Target, exodeoxyribonuclease 7 small subunit from Candidatus Cloacimonadota (possibly a single domain): MENTNPEELSFEEALKALEEIVDRLSNNANNLDEMLKLYARGVEYLKRCQAKLGEAEARIKILSEELPGKIQEMSNGS

Starting antibody Fv, with heavy (HC) and light (LC) chains each numbered sequentially: VH: EVKLVESGGGLVKPGGSLKLSCAASGFNFSSYEMSWIRQTPEKRLEWVATIMMNPDIKYYPDSVKGRFTISKDNARNTLYLQMSSLRSGDTALYYCTRLSLALLGLDVWGQGTTVTVSS VL: DVLMTQTPLSLPVSLGDQASISCRSSQSLTLSSSLTYLEWYLQKPGQSPKLLIYKASNRFSGVPDRFSGSGSGTDFTLKISRVEAEDLGVYYCFQNFFTTSTFGSGTKLEIK

Predicted starting complex, target first:
């Protein structure tokens, strides 16, 4: 299977990566460099999750505004 | 098309300074971790600097720490490497790269710009 | 710093042979079952390096299936099942797991 959109990270993929990083940070006592990089990477995955939620919220808002207008257009027709 | 183009290389004397630029196009520049990688005359690849999506988070190897500064200008889609106190060991072909977070890999590289440090 | 040790440094082959390249890190690069921060790059003569394998075992888009990556923890292997002329060049392993990132010294794949 070819990935034609390699810069796109799905919400589910980002959330899974974030969960795994948080789990490792909670249980890892071995190496400060590992912990610092994991934290920085975790913030990047978190931002991707937040962006995907914002996109979904924006899309839902647009649809929620369009739906009442479509219903009103239907009810005003003869 | 996704593209990275480096510029600003040249000949400089030891102790001198030089600023490299990398022009990015074809992608959402602010959403990517970016790095500078150099290739020595002996063909070794050496990581030089990384700037995270949060541009305040930067990493350097000890060999350049304190002498090089990576930065990016998201409005101009341009990555920079400010080099100072240059040494003969800094002679290399300098590549601009981006990291794909989905792949965890450096998926796009420029053609490189040559820096030569010579007396 | 994490040391990345590649062997061999030079690998002469005949076309059609299998090739195997080893990379060993001084510290584990495996975060979880799904996250291993080990990459392989190929640099053909006169070109920039190109990503071949990411997350230790996944082929990048357009990479032929004769390339395979394996390993976890500190030991990693890149295999080419049947070497073709277009596969010649220098192979590098790379880690981007720690605050410093490290390339291996390279393995030159060349015709015997």
């Amino acid at each position: 299977m070819e990935n034609t959109n390699p810069e796109e990270l799905s919400f589910e993929e980002a959330l899974k990566a974030l969960e795994e990083i948080v789990d490792r940070l909670s249980n890892n006592a071995n190496n400060l460099d590992e912990m610092l990089k994991l934290y920085a990477r975790g913030v990047e995955y978190l931002k991707r999750c937040q962006a995907k939620l914002g996109e979904a919220e924006a899309r839902i808002k647009i649809l929620s505004e369009e739906l009442p207008g479509k219903i009103q257009e239907m009810s005003n027709g003869s | 098309e996704v593209k990275l183009v480096e510029s600003g290389g040249g000949l400089v004397k030891p102790g001198g300074s030089l600023k490299l630029s990398c022009a990015a196009s074809g992608f959402n520049f602010s959403s990517y971790e970016m790095s500078w990688i150099r290739q020595t005359p002996e063909k070794r690849l050496e990581w030089v600097a990384t700037i995270m999506m949060n541009p305040d988070i930067k990493y350097y190897p000890d060999s350049v720490k304190g002498r090089f500064t990576i930065s990016k200008d998201n409005a101009r889609n341009t990555l920079y490497l400010q080099m100072s106190s240059l040494r003969s060991g800094d002679t290399a072909l300098y590549y601009c790269t981006r990291l794909s977070l989905a792949l965890l890999g450096l998926d796009v590289w420029g053609q490189g710009t040559t820096v030569t440090v010579s007396s | 710093d994490v040391l990345m040790t590649q062997t061999p440094l030079s690998l002469p082959v005949s076309l059609g042979d299998q090739a195997s390249i080893s990379c060993r890190s001084s510290q584990s690069l495996t975060l979880s079952s799904s996250l291993t921060y080990l990459e392989w790059y190929l640099q053909k003569p006169g070109q920039s390096p190109k990503l071949l394998i990411y997350k230790a075992s996944n082929r990048f888009s357009g990479v032929p299936d004769r390339f395979s990556g394996s390993g976890s923890g500190t030991d990693f292997t890149l295999k080419i099942s049947r070497v073709e002329a277009e596969d010649l060049g220098v192979y590098y392993c790379f880690q981007n797991f720690f605050t410093t990132s490290t390339f291996g010294s390279g393995t030159k794949l060349e015709i015997k």

All structures and outcomes here are computed, and none has been checked by experiment.

## HC M53P + LC T99N

HC M53 packs against target E44 and K47, with a backbone hydrogen bond to E44, while LC T99 hydrogen-bonds to target D33. What the pair is predicted to do to binding is strengthen it, so this mutant becomes the reference.

P53 keeps the E44 packing. N99 hydrogen-bonds to the target backbone at D33, E34, L36 and K37, and HC Y59 gains contact with L36. An amide both donates and accepts hydrogen bonds, which plausibly suits this stretch, but neither replacement can be credited alone.

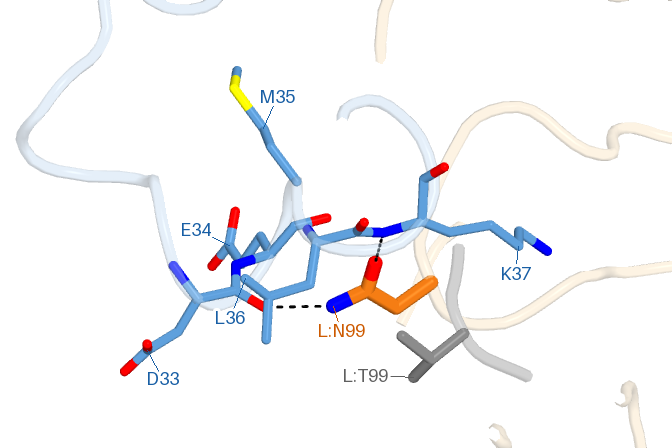
LC T99N beside target D33 to K37, with the old side chain gray, the new one orange and target residues blue. Each close-up shows one of several predicted models, with close polar atoms joined by dashes; the discussion ignores those that don't recur across predictions.

## HC M52H

HC M52, in CDR-H2, lies against target K37 and A40. In silico, M52H should lower affinity, and the reference stays.

The mutant cannot be placed on the target with confidence. Perhaps a rigid, polar ring fits poorly where flexible methionine covers an alanine and a lysine's hydrocarbon stem.

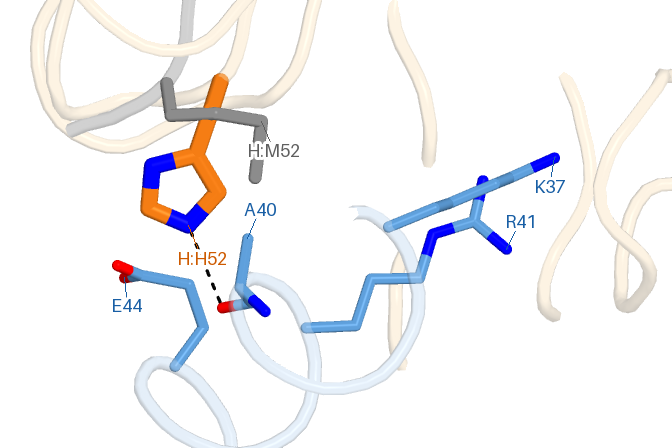
HC M52H with target K37, A40, R41 and E44.

## HC S31T

HC S31, in CDR-H1, only grazes target E44. The computed verdict on S31T is that binding holds steady, so serine stays.

T31 makes no lasting contact, and its extra methyl probably has nothing to press against.

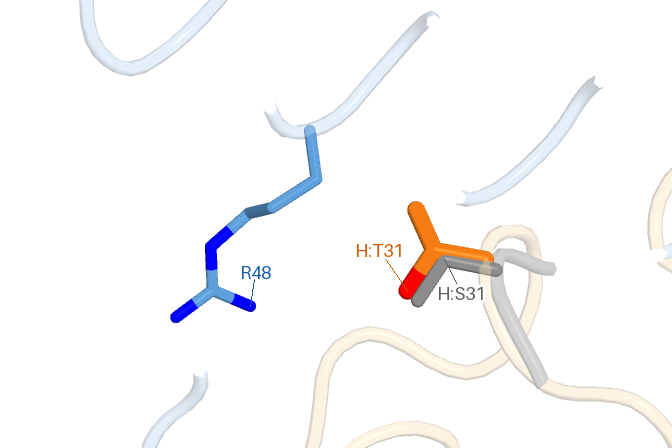
HC S31T with target R48.

## LC L31Q + L35M

In CDR-L1, LC L31 rests on target E20, I21 and R24, and LC L35 on A17 and E20. The pair appears to have no real effect on predicted binding and is not kept.

Q31 swaps that packing for a hydrogen bond to target N28, M35 retains E20, and LC S32 picks up a bond to target N27. New polar contacts may offset the lost nonpolar ones.

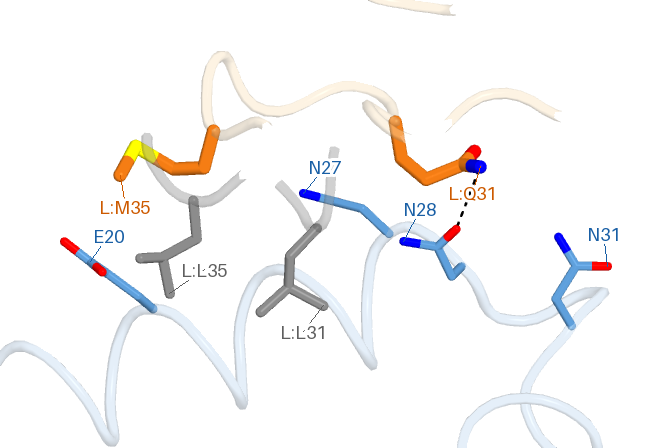
LC L31Q + L35M with target E20, N27, N28 and N31, the old binder overlaid on the new pose.

## HC E33W + LC N99L

HC E33 forms a salt bridge with target R41, and LC N99 bonds to the target backbone around D33 to K37. In terms of predicted binding, this pair is a large step backward from the reference.

No reliable pose emerges. Tryptophan cannot supply the negative charge, and leucine's side chain cannot hydrogen-bond. Either loss, or tryptophan's bulk, could be responsible.

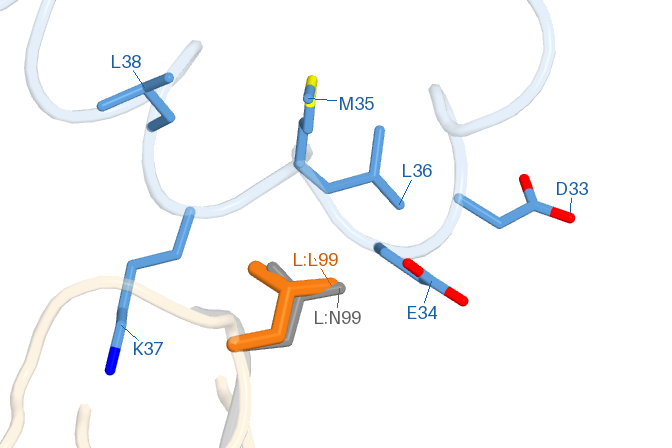
LC N99L with target D33 to L38, the mutant overlaid on the earlier design's pose.

## HC P53Y

HC P53 sits against target E44. The model has P53Y weakening binding, so proline stays.

Y53 reaches both R41 and E44, but HC Y59 and LC F98 lose hydrogen bonds involving target L36 and K37, respectively. The larger, less constrained residue may shift the binder at the expense of that patch.

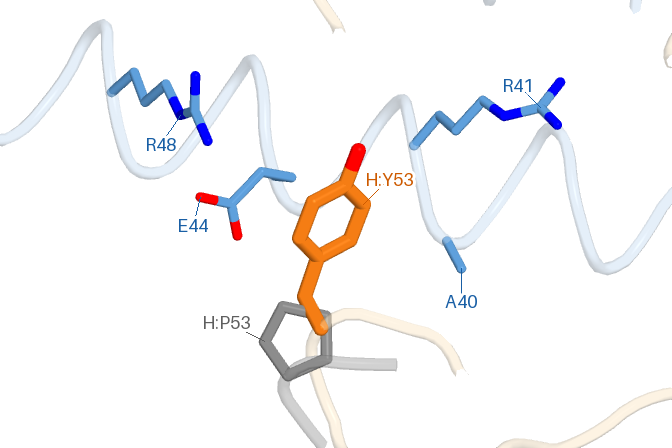
HC P53Y with target A40, R41, E44 and R48.

## HC L101F

HC L101, in CDR-H3, nestles among target L9, E44, Y45 and R48, and its backbone hydrogen-bonds to Y45. Computationally, L101F should reduce affinity, and leucine is retained.

F101 touches the same residues but loses the Y45 bond, while HC S100 gains one to target E7. The ring probably adds bulk without adding useful packing.

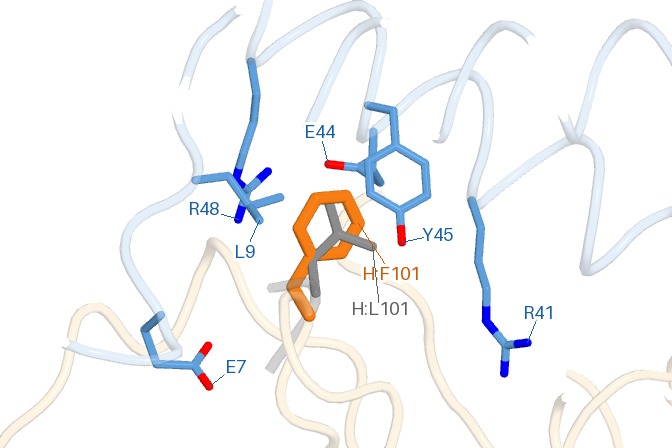
HC L101F with target E7, L9, R41, E44, Y45 and R48.

## HC Y59T

HC Y59, in CDR-H2, packs on target L36 and K37 and hydrogen-bonds to their backbone. The predicted verdict on Y59T is improved binding, making this the new reference.

T59 touches only K37, but HC I57 now meets target L36, HC M52 meets R41, and LC L35 meets K16. Removing the long phenolic side chain may let its neighbors settle better, even at the cost of hydrogen bonds.

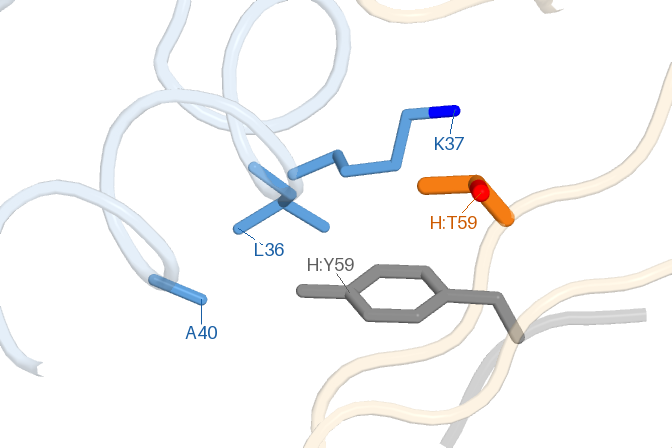
HC Y59T with target L36, K37 and A40.

## HC S31H

HC S31 still just brushes target E44. S31H appears to leave modelled binding unchanged and is set aside.

H31 contacts E44 just as faintly. As with threonine, the position seems too peripheral to matter much.

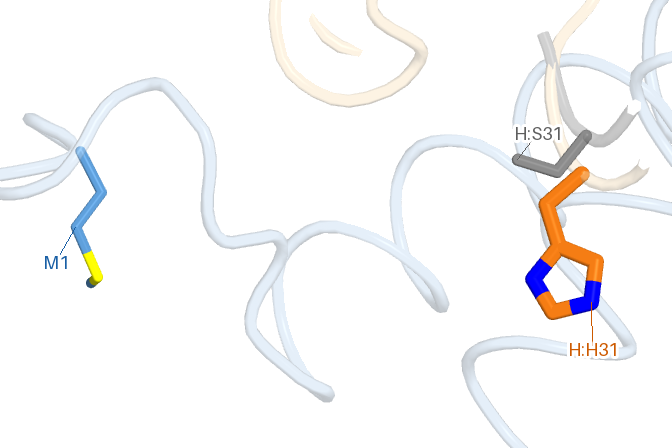
HC S31H with target M1.

## HC T59F

HC T59 leans on target K37 alone. For predicted binding, T59F is an improvement over the reference and takes its place.

F59 covers both L36 and K37, and LC N99 regains a bond to the L36 backbone that was lost with Y59T. Since threonine beats tyrosine and phenylalanine beats threonine, the likely reading is that the ring is useful while tyrosine's hydroxyl carries a cost, perhaps in fit or desolvation.

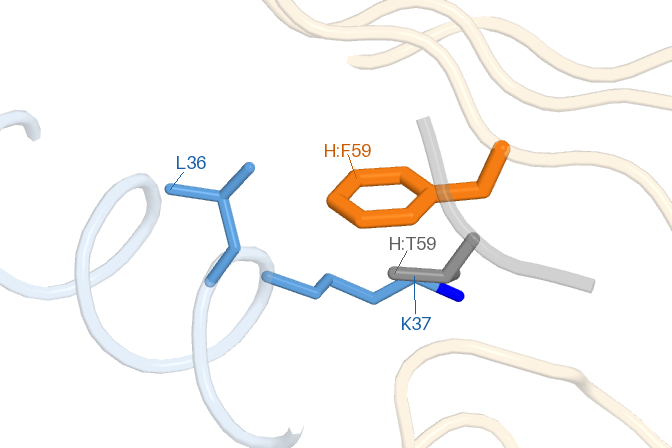
HC T59F with target L36 and K37.

## LC S34T

LC S34, in CDR-L1, hydrogen-bonds to target K16. What S34T is expected to do to binding is leave it as is, so the reference stands.

T34 only skims K16 and E20. The lost bond is probably worth little, as is common for bonds to a flexible lysine.

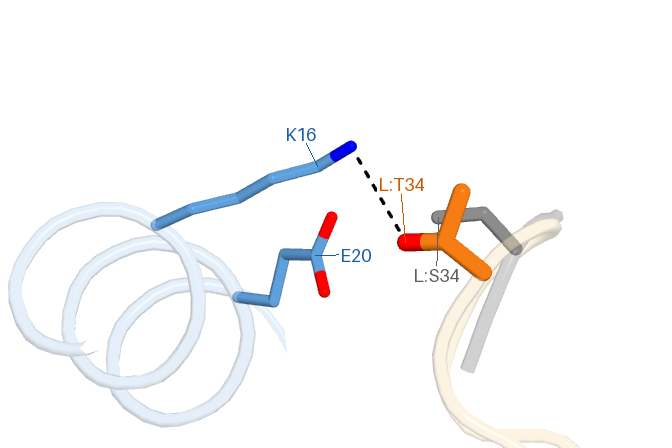
LC S34T with target K16 and E20.

## LC Y54I

LC Y54 is a framework residue with no consistent target contact. In silico, Y54I should lower affinity sharply, and it is dropped.

I54 makes no steady contact either, yet the pose shifts. HC M52, I57 and L101 lose their packing on target K37, L36 and E44, respectively, as the HC gains contacts with E7. Tyrosine may support the binding loops from behind, though the contacts do not establish a cause.

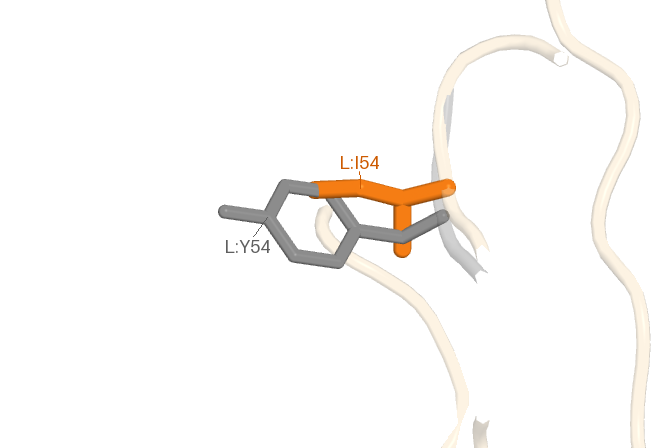
LC Y54I, with the old binder overlaid on the new pose and no target residue near enough to draw.

## HC T50S

HC T50 makes only glancing contact with target K37. The modelled verdict on T50S is steady binding, and threonine remains.

S50 is equally marginal, suggesting that the methyl contributes little.

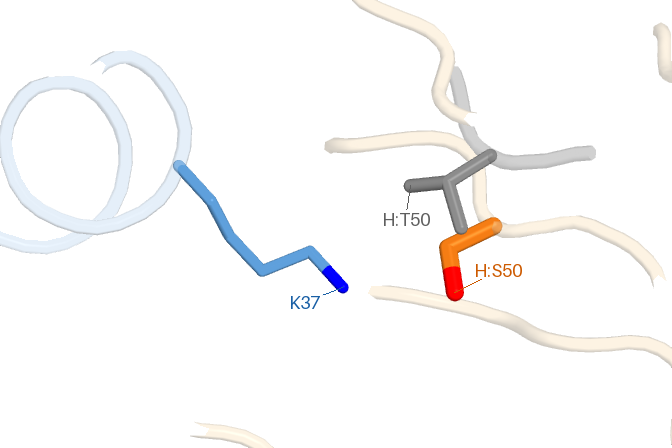
HC T50S with target K37.

## LC T30K

LC T30 sits at the edge of contact with target R24. T30K appears to make no difference to computed binding and is not carried forward.

K30 hydrogen-bonds to R24 through its backbone, and LC L31 gains packing on target L38. That bond needs no lysine side chain, so the added charge probably goes unused.

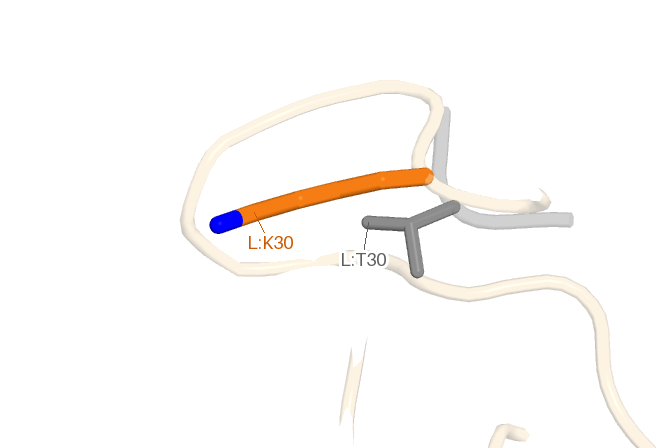
LC T30K, with no target residue near enough to draw.

## LC S61L

LC S61, in CDR-L2, has no stable contact with the target. In predicted binding, S61L is neither a gain nor a loss, so the reference is unchanged.

L61 also stays clear, presumably too distant for its hydrophobicity to help.

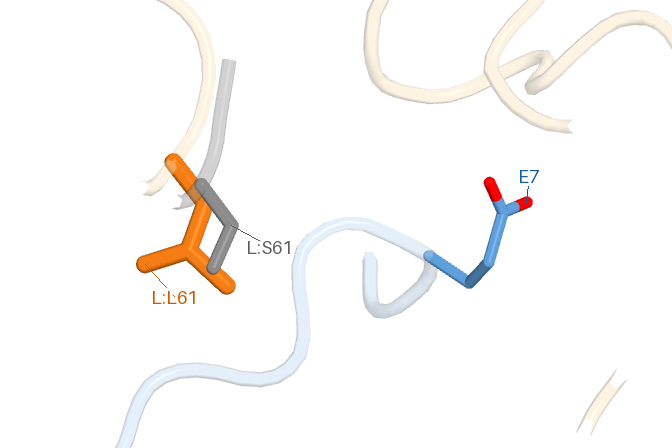
LC S61L with target E7.

## The final design

The best design carries HC M53P + Y59F and LC T99N. It is predicted to bind far better than the start, with moderate confidence in the modelled interface.

Final sequence: VH: EVKLVESGGGLVKPGGSLKLSCAASGFNFSSYEMSWIRQTPEKRLEWVATIMPNPDIKFYPDSVKGRFTISKDNARNTLYLQMSSLRSGDTALYYCTRLSLALLGLDVWGQGTTVTVSS VL: DVLMTQTPLSLPVSLGDQASISCRSSQSLTLSSSLTYLEWYLQKPGQSPKLLIYKASNRFSGVPDRFSGSGSGTDFTLKISRVEAEDLGVYYCFQNFFNTSTFGSGTKLEIK

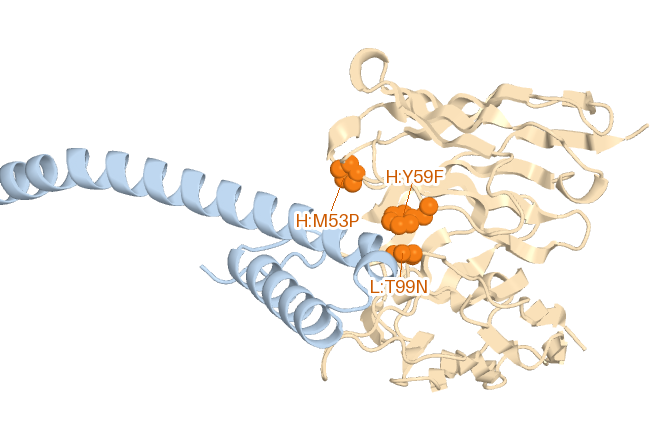
The final complex, with the target pale blue, the binder pale orange and side chains that differ from the start as orange spheres.

The predictions favor nonpolar packing on target L36, K37 and A40, with phenylalanine at HC 59, methionine at HC 52 and isoleucine alongside at HC 57. They favor proline over tyrosine at HC 53, against target E44, and leucine over phenylalanine at HC 101, against L9 and Y45. The preferred designs also keep an acid at HC 33 for target R41 and an amide at LC 99 for the backbone around K37, although neither was tested alone.

The replacements tried at HC 31 and 50 and LC 30, 31, 34, 35 and 61 make little predicted difference. The models argue against histidine at HC 52, added aromatic bulk at HC 53 or 101, stripping both polar anchors together, and isoleucine in place of LC Y54, which matters despite having no steady contact with the target.